Student: What is the target?

Tutor: A TfoX N-terminal domain-containing protein from the Parcubacteria group, possibly just one domain of it. The site spans strands, loops and a few helical residues.

Student: Here is the target: MSTSAEYTDYVLDQLSSLGVIHTSKMFGGVLLIIYGTQLGVIIEDILYFKVTAPELQTKLQTQGSQQFTYTRKDKEEPVVIKNWWSVPEEILEDRDKVVDLANITLGREDL

And the starting antibody Fv, numbered sequentially along each chain: VH: DVQLQESGPSLVKPSQTLSLTCSVTGDVDSVAFWSWIRKFPGNRLEYMGYVDLEGNTLYNPSLKSRISITRDTSKNQYYLDLNSVTTEDTATYYCANDDLDYWGQGTLVTVSA VL: DIVLTQSPATLSVTPGNSVSLSCRASQSVYNALHWYQQKSHESPRLLIKYVKYLESGIPSRFSGSGSGTDFTLSINSVETEDFGMYFCQQSVVYPLTFGGGTKLEIK

The predicted pose of the binder on its target:
Amino acid sequence: MSTSAEYTDYVLDQLSSLGVIHTSKMFGGVLLIIYGTQLGVIIEDILYFKVTAPELQTKLQTQGSQQFTYTRKDKEEPVVIKNWWSVPEEILEDRDKVVDLANITLGREDL
Amino acid sequence: DVQLQESGPSLVKPSQTLSLTCSVTGDVDSVAFWSWIRKFPGNRLEYMGYVDLEGNTLYNPSLKSRISITRDTSKNQYYLDLNSVTTEDTATYYCANDDLDYWGQGTLVTVSA
Amino acid sequence: DIVLTQSPATLSVTPGNSVSLSCRASQSVYNALHWYQQKSHESPRLLIKYVKYLESGIPSRFSGSGSGTDFTLSINSVETEDFGMYFCQQSVVYPLTFGGGTKLEIK
């Protein structure tokens, strides 16, 4: 798994109004941390947010979001990471929408 | 589901290094990083830090130069080393997953001469 | 560090009655406030995330409210299995911090 520096810089720019986002290497991707809390992760040039609220998960699913999955060589079925939900491209491309979604996942706003 | 179990000595002398192991089983590949938390006598909980699958760490500044969290992913084991302990490090030590919704049973470590 | 102050330190209650436990933050944590229960000889158990979202398997007699700096955990009709320690935890600023706890005990 890999993530380009160009995509990471784009995501960080789209999210810049949230505050200082720290990055950490994970799974060959980039973990996004804000104020010591996991915001999300970038893997293979896809941004995922950590989404806990079931009603938000359902809403995102109807907008084309998918849970992160990967293949482990000692398992026949893909591993699903329950709370990592992809940010749809049309949301990511709209700075106001992606920032609003981030704030909801961080507990800074209600859905 | 994830299962965690702490192991290590229950008694450590002052100035020594406290070393604990967290052994994890179950759906471990879905966990992005693993955490250590301790509970002091008097019920105060302290988040100590984490290690991710690439070995990157984030430590509580209060423990800065004394703490080391490492991993052996081939064994599904995560390690806590706390150097130069004092009696104030006496606590129950827990490991937990990234969401802090799965915790080990905890292991009491007493620091005493 | 954000300090979370829980009150009261101890709360004695007769089963069947309702109680409220307070958690106050030294600065705004918005809605990033979570609640844990720890019974004797057990590990902490996550009850509620983000003020009000009950974890799977948590009885509906538990609820949470508040925002910013003032938060409440409510237990409607306390049952005997509810006795133990309750902790709040914030996820806004590193390091993550916990409240000092409220002991819920039978009276």
């Amino acid at each position: 798994m890999s993530t380009s520096a160009e995509y990471t810089d784009y995501v960080l720019d789209q999210l810049s109004s949230l505050g200082v986002i720290h990055t950490s290497k994970m799974f060959g991707g980039v973990l996004l941390i804000i104020y010591g809390t996991q915001l999300g992760v970038i893997i293979e040039d896809i941004l995922y947010f950590k989404v806990t609220a079931p009603e938000l998960q359902t809403k995102l699913q109807t907008q084309g979001s998918q849970q992160f999955t990967y293949t482990r060589k000692d398992k026949e079925e893909p591993v699903v990471i329950k709370n990592w939900w992809s940010v749809p491209e049309e949301i990511l491309e709209d700075r106001d929408k992606v920032v609003d979604l981030a704030n909801i996942t961080l507990g800074r706003e209600d859905l | 589901d994830v299962q965690l179990q702490e192991s290590g000595p229950s008694l450590v002398k002052p100035s020594q290094t406290l070393s604990l192991t967290c052994s994890v089983t179950g759906d471990v590949d879905s966990v992005a990083f693993w955490s250590w938390i301790r509970k002091f006598p008097g019920n105060r909980l302290e988040y100590m830090g984490y290690v991710d699958l690439e070995g990157n760490t984030l430590y509580n500044p209060s423990l800065k130069s004394r703490i080391s969290i490492t991993r052996d992913t081939s064994k599904n084991q995560y390690y806590l080393d706390l150097n130069s302990v004092t009696t104030e490090d006496t606590a129950t030590y827990y490991c937990a997953n990234d969401d802090l919704d799965y915790w080990g049973q905890g292991t009491l470590v007493t620091v005493s001469a | 560090d954000i300090v979370l102050t829980q009150s009261p330190a101890t709360l004695s209650v007769t089963p069947g009655n309702s109680v409220s436990l307070s958690c106050r933050a030294s600065q705004s944590v918005y809605n990033a406030l979570h609640w844990y229960q720890q019974k004797s000889h057990e590990s902490p158990r996550l009850l509620i995330k983000y003020v009000k979202y009950l974890e799977s398997g948590i009885p509906s007699r538990f609820s949470g409210s508040g925002s910013g700096t003032d938060f409440t955990l409510s237990i409607n009709s306390v049952e005997t299995e509810d006795f133990g320690m309750y902790f709040c935890q914030q996820s806004v600023v590193y390091p993550l911090t916990f409240g000092g706890g409220t002991k819920l005990e039978i009276k």

How is each variant judged?

Tutor: Against the reference, the best design so far. Structures and outcomes all come from computation, with nothing measured in an assay.

Student: How do light Y30G and Y50R look for binding?

Tutor: Very poor; predicted binding deteriorates sharply. In the reference, light Tyr30 rests against target Arg108, and light Tyr50 against target Thr52 and Gly107. The variant loses both rings and has no reliable pose, so blame cannot be divided.

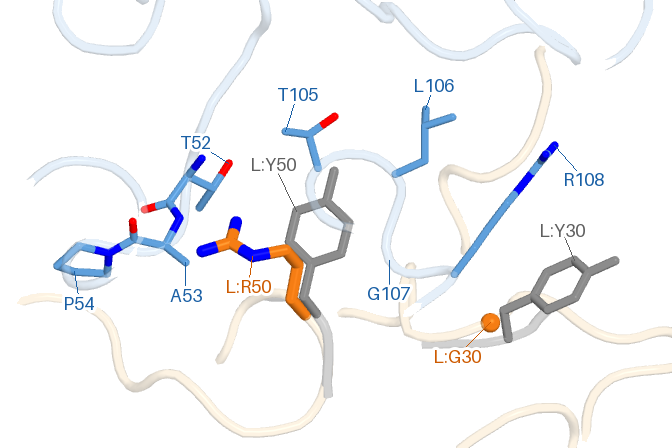
Light Y30G and Y50R overlaid on the reference pose near target Thr52, Gly107 and Arg108, with old side chains gray, new ones orange and target residues blue. Each close-up shows one of several predicted models, with close polar atoms joined by dashes; the text follows the consensus of the predictions, so the two can differ.

Student: What's the effect of light Y50T, V93I and L96N?

Tutor: Negative, as modelled, with no trustworthy pose. Light Val93 and Leu96 only graze the target's Tyr35 to Thr37 stretch, so losing the Tyr50 ring is a plausible, unproven cause.

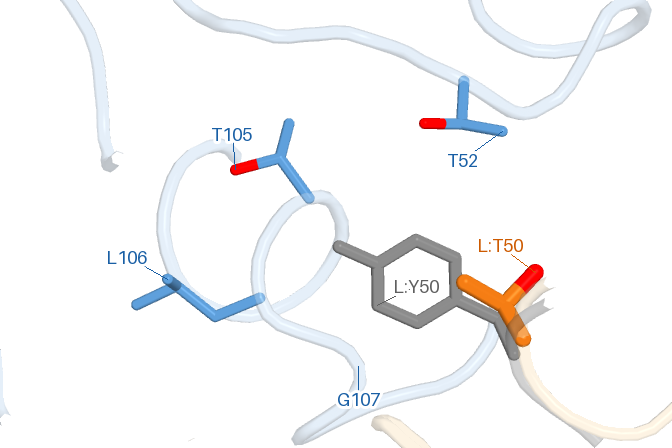
Light Y50T overlaid on the reference pose near target Thr52 and Gly107.

Student: With light Y30G and N31R, should we expect improvement?

Tutor: No, expect a steep decline. Light Asn31 hydrogen-bonds to target Asp110 and, backbone to backbone, to Gly107. Arginine might seem to suit Asp110, but with Tyr30 also gone, the binder cannot be placed confidently.

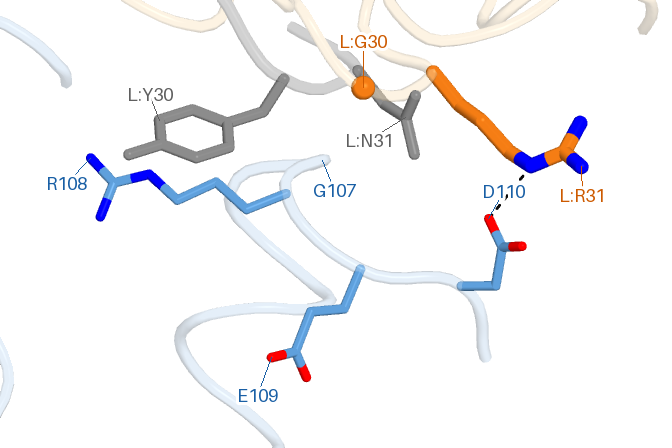
Light Y30G and N31R beside target Gly107, Arg108 and Asp110.

Student: How does light Y30L look alone?

Tutor: Very poor; predicted binding falls sharply, and the pose is uncertain. A flat aromatic ring can lie along an arginine such as target Arg108, and leucine's greasy bulk is apparently no substitute.

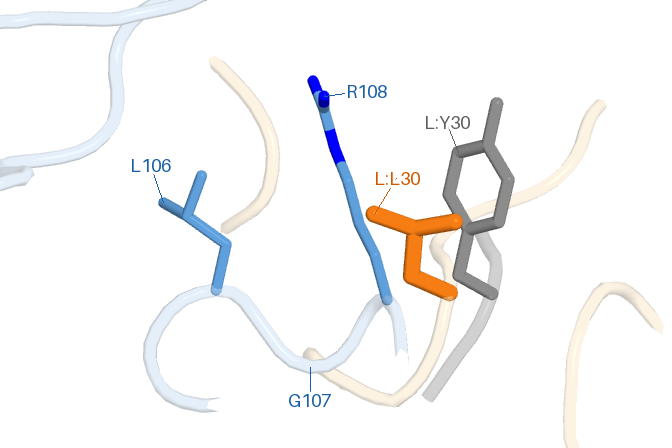
Light Y30L overlaid on the reference pose near target Arg108.

Student: And the effect of light A32L with V93L?

Tutor: Strongly negative in the prediction, without a dependable pose. Light Ala32 brushes target Leu106 and Gly107, and light Val93 brushes target Tyr35. Leucine may crowd either spot.

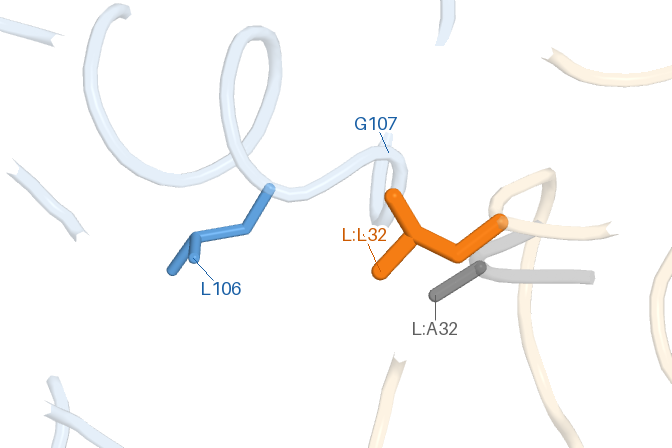
Light A32L beside target Leu106 and Gly107.

Student: Should light Y30Q improve the binder?

Tutor: No, expect a large decline, again with no settled pose. Glutamine offers hydrogen bonds but no ring for target Arg108. Since polar and aliphatic replacements both fare badly, the aromatic face probably matters.

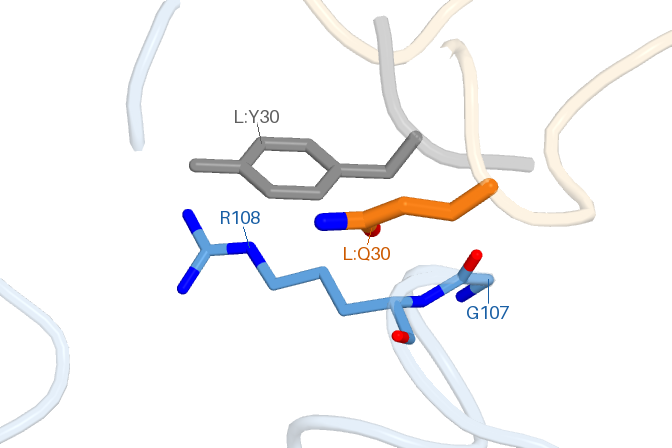
Light Y30Q beside target Gly107 and Arg108.

Student: How does light Y94S look?

Tutor: Promising; predicted binding improves, and this becomes the reference. Light Tyr94 lies against target Gly36, whereas serine just skims target Tyr35. Less contact doesn't explain a gain, though a smaller residue may let the loops settle together.

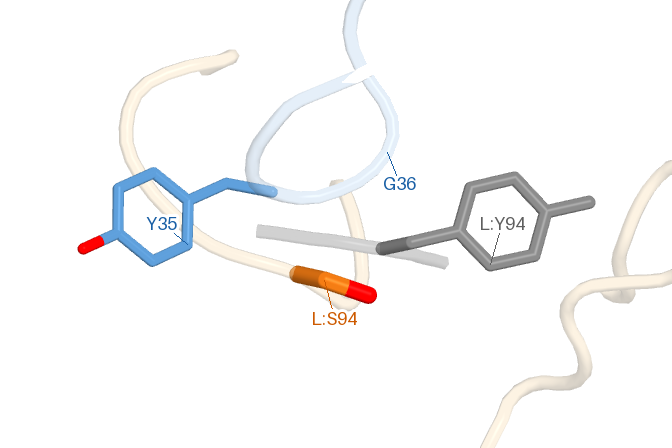
Light Y94S beside target Tyr35 and Gly36.

Student: What's the effect of heavy L53I and E54Q with light A32W?

Tutor: Strongly negative, as computed, with no reliable pose. In the reference, heavy Leu53 contacts target Met26, and heavy Glu54 hydrogen-bonds to target Ser24 and the Lys25 backbone. Tryptophan may not fit beside target Gly107, but the heavy substitutions could also contribute.

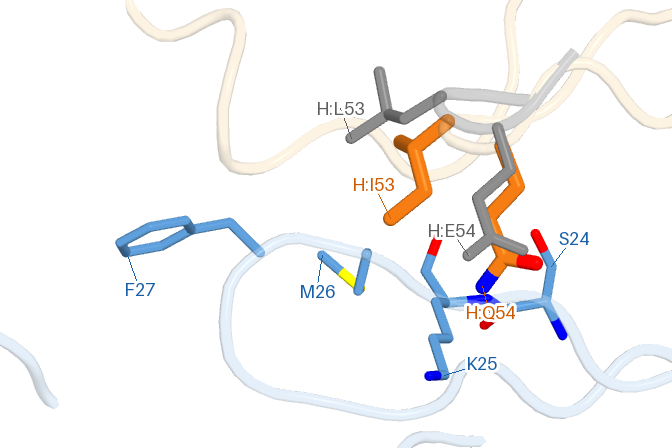
Heavy L53I and E54Q overlaid on the reference pose near target Ser24, Lys25 and Met26.

Student: Should we expect improvement from heavy L53V and D98G with light S91E?

Tutor: Yes, a large improvement is expected, making this the reference. Heavy Val53 reaches target Phe27 as well as Met26. Heavy Gly98 gives up aspartate's faint contact with target Gln38. Light Glu91 forms a salt bridge with target Lys50, where serine only grazed Thr37.

The pose also shifts: heavy Asp27 loses its salt bridges to target Arg72 and Lys75, while heavy Asp29 gains one to Lys75 and a backbone hydrogen bond to target Tyr70. Pairing Lys50 with an acid plausibly helps, but no substitution can take sole credit.

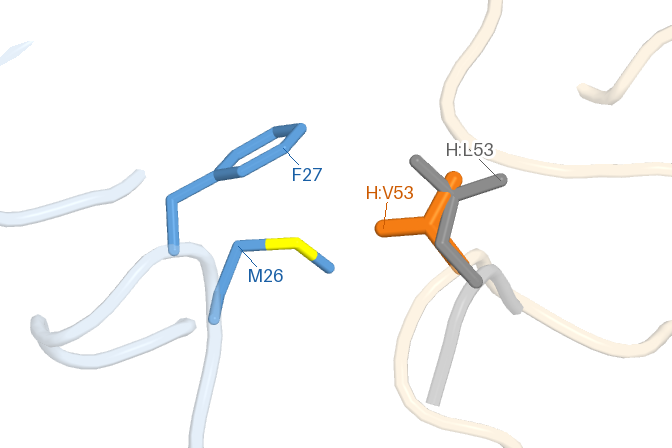
Heavy L53V near target Met26 and Phe27, with the previous binder overlaid on the new pose.

Student: How do heavy A32L and light N31Y look?

Tutor: Promising; modelled binding improves, and both carry forward. Heavy Ala32 touches target Trp84, while leucine also reaches Phe27 and Ile81, a hydrophobic patch. Light Tyr31 keeps the backbone bond to target Gly107 and trades the Asp110 hydrogen bond for packing against Glu109 and Asp110. Either broader contact could explain the gain.

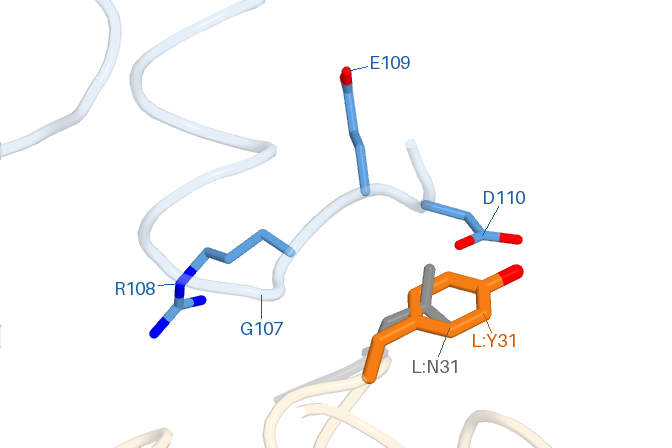
Light N31Y beside target Gly107, Glu109 and Asp110.

Student: What's the effect of light Y50W?

Tutor: Neutral, as predicted, so tyrosine stays. Light Tyr50 hydrogen-bonds to the target's Thr105 backbone and contacts Gly107. Tryptophan bonds to target Thr52 instead and covers Ala53, Leu106 and Gly107, but light Ala32 loses its backbone bond to Gly107. Gains and losses may cancel.

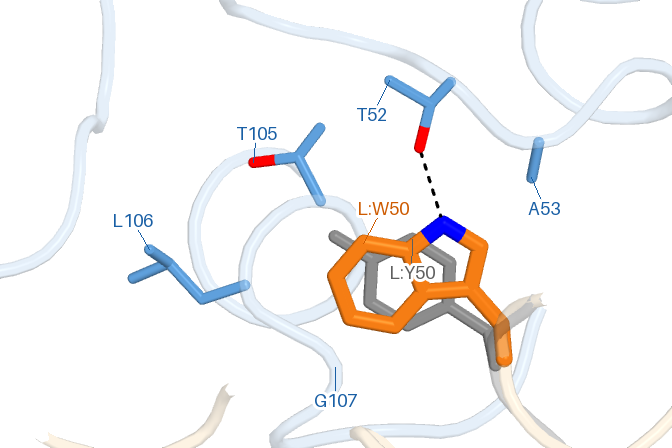
Light Y50W among target Thr52, Ala53, Thr105 and Gly107.

Student: Would light Y31R with A32G improve things?

Tutor: No, expect a steep decline. Both positions keep their backbone bonds to target Gly107, and light Arg31 gains a salt bridge to target Asp110. However, tyrosine's packing against Gly107 and Glu109 disappears, as does light Val93's against target Tyr35. An exposed salt bridge may not repay that, and glycine may loosen the loop.

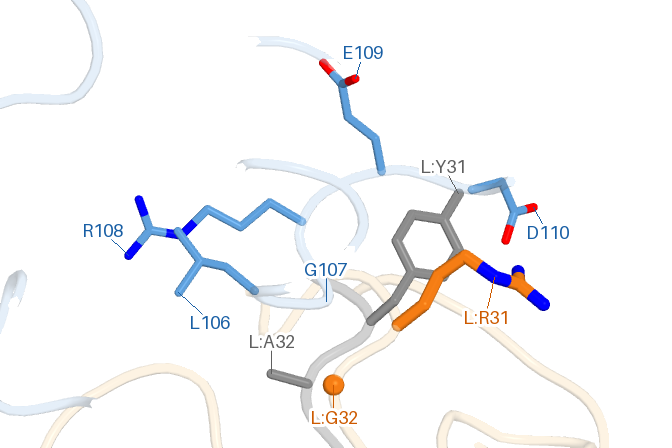
Light Y31R and A32G beside target Gly107, Glu109 and Asp110.

Student: How does heavy D52W look with light Y31D and Y50L?

Tutor: Very poor; predicted binding deteriorates greatly, and the pose is uncertain. Tryptophan adds bulk where heavy Asp52 meets target Met26, two rings leave target Gly107, and light Asp31 could repel target Glu109 and Asp110. Any of these might contribute.

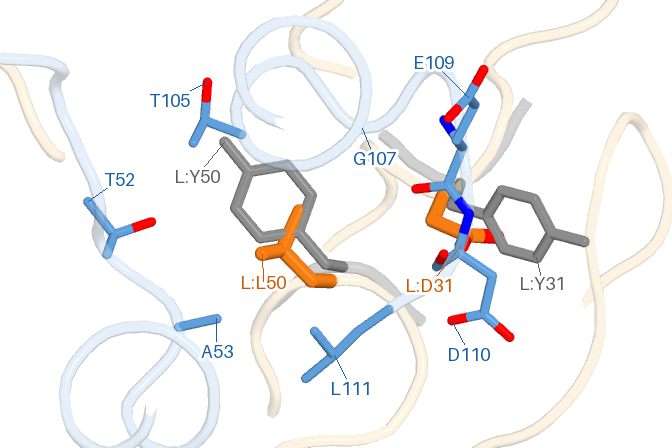
Light Y31D and Y50L overlaid on the reference pose near target Thr105, Gly107, Glu109 and Asp110.

Student: And the effect of heavy S30L with light K49Q?

Tutor: Negative, as modelled. Heavy Leu30 presses against target Val79 and Ile81, which serine only brushes, but neighbouring heavy Asp29 loses its bonds to target Tyr70 and Lys75. Light Gln49, in the framework, also loosens lysine's contact with target Thr52. The added packing apparently doesn't cover these losses.

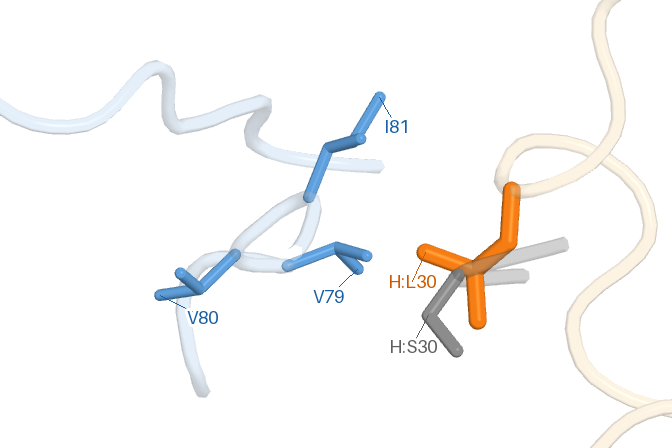
Heavy S30L beside target Val79, Val80 and Ile81.

Student: Should we expect improvement from heavy S30D, L58Y and D99G?

Tutor: No, expect a large decline. Heavy Asp30 puts a charge against hydrophobic target Ile81, and heavy Tyr58 loses leucine's contact with target Gly36. Heavy Gly99 forfeits a salt bridge to target Lys50 and a hydrogen bond to Asn83, and heavy Asp101 also lets go of target Lys82. Light Ser94 gains a bond to the Gly36 backbone, but the lost charge pairs probably outweigh it.

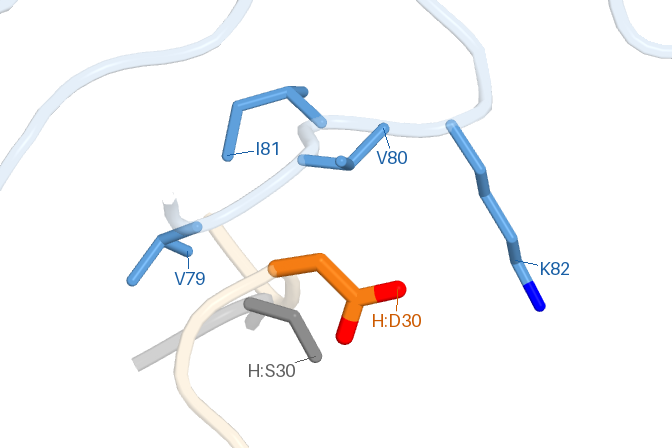
Heavy S30D beside target Val79, Ile81 and Lys82.

Student: Which design is best overall?

Tutor: The one carrying heavy A32L, L53V and D98G with light N31Y, S91E and Y94S. Its interface is confidently modelled, and it is predicted to bind far better than the start: VH: DVQLQESGPSLVKPSQTLSLTCSVTGDVDSVLFWSWIRKFPGNRLEYMGYVDVEGNTLYNPSLKSRISITRDTSKNQYYLDLNSVTTEDTATYYCANGDLDYWGQGTLVTVSA VL: DIVLTQSPATLSVTPGNSVSLSCRASQSVYYALHWYQQKSHESPRLLIKYVKYLESGIPSRFSGSGSGTDFTLSINSVETEDFGMYFCQQEVVSPLTFGGGTKLEIK

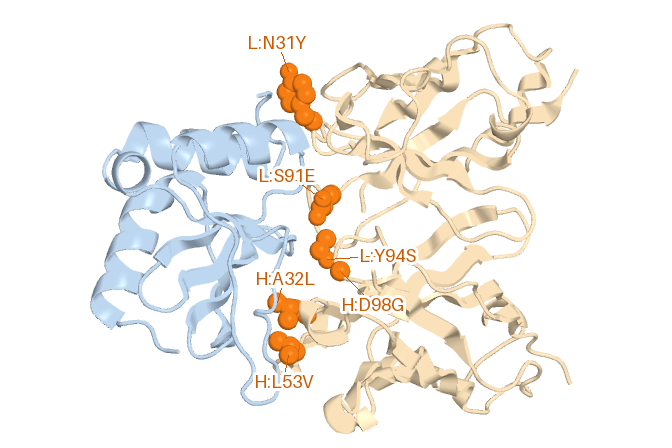
The final complex, with the target pale blue, the binder pale orange and side chains that differ from the start as orange spheres.

Student: So what does this target want?

Tutor: The predictions favor aromatics along the target's Gly107 to Asp110 loop: tyrosine at light 30 and 31, and tyrosine or tryptophan at light 50. They favor small residues at light 32 and 94, aliphatic ones at heavy 32 and 53 around target Phe27, and acids facing the target's basic residues: light Glu91 and heavy Asp99 at Lys50, heavy Asp29 at Arg72 and Lys75, and heavy Asp101 at Lys82.

Above all, avoid losing the ring at light 30. Be wary of charge at light 31, bulk or glycine at light 32, and removing heavy Asp99. Only the preferences at light 30 and 94, and tryptophan's tolerance at light 50, rest on single substitutions; the rest are inferred from combinations and modelled contacts.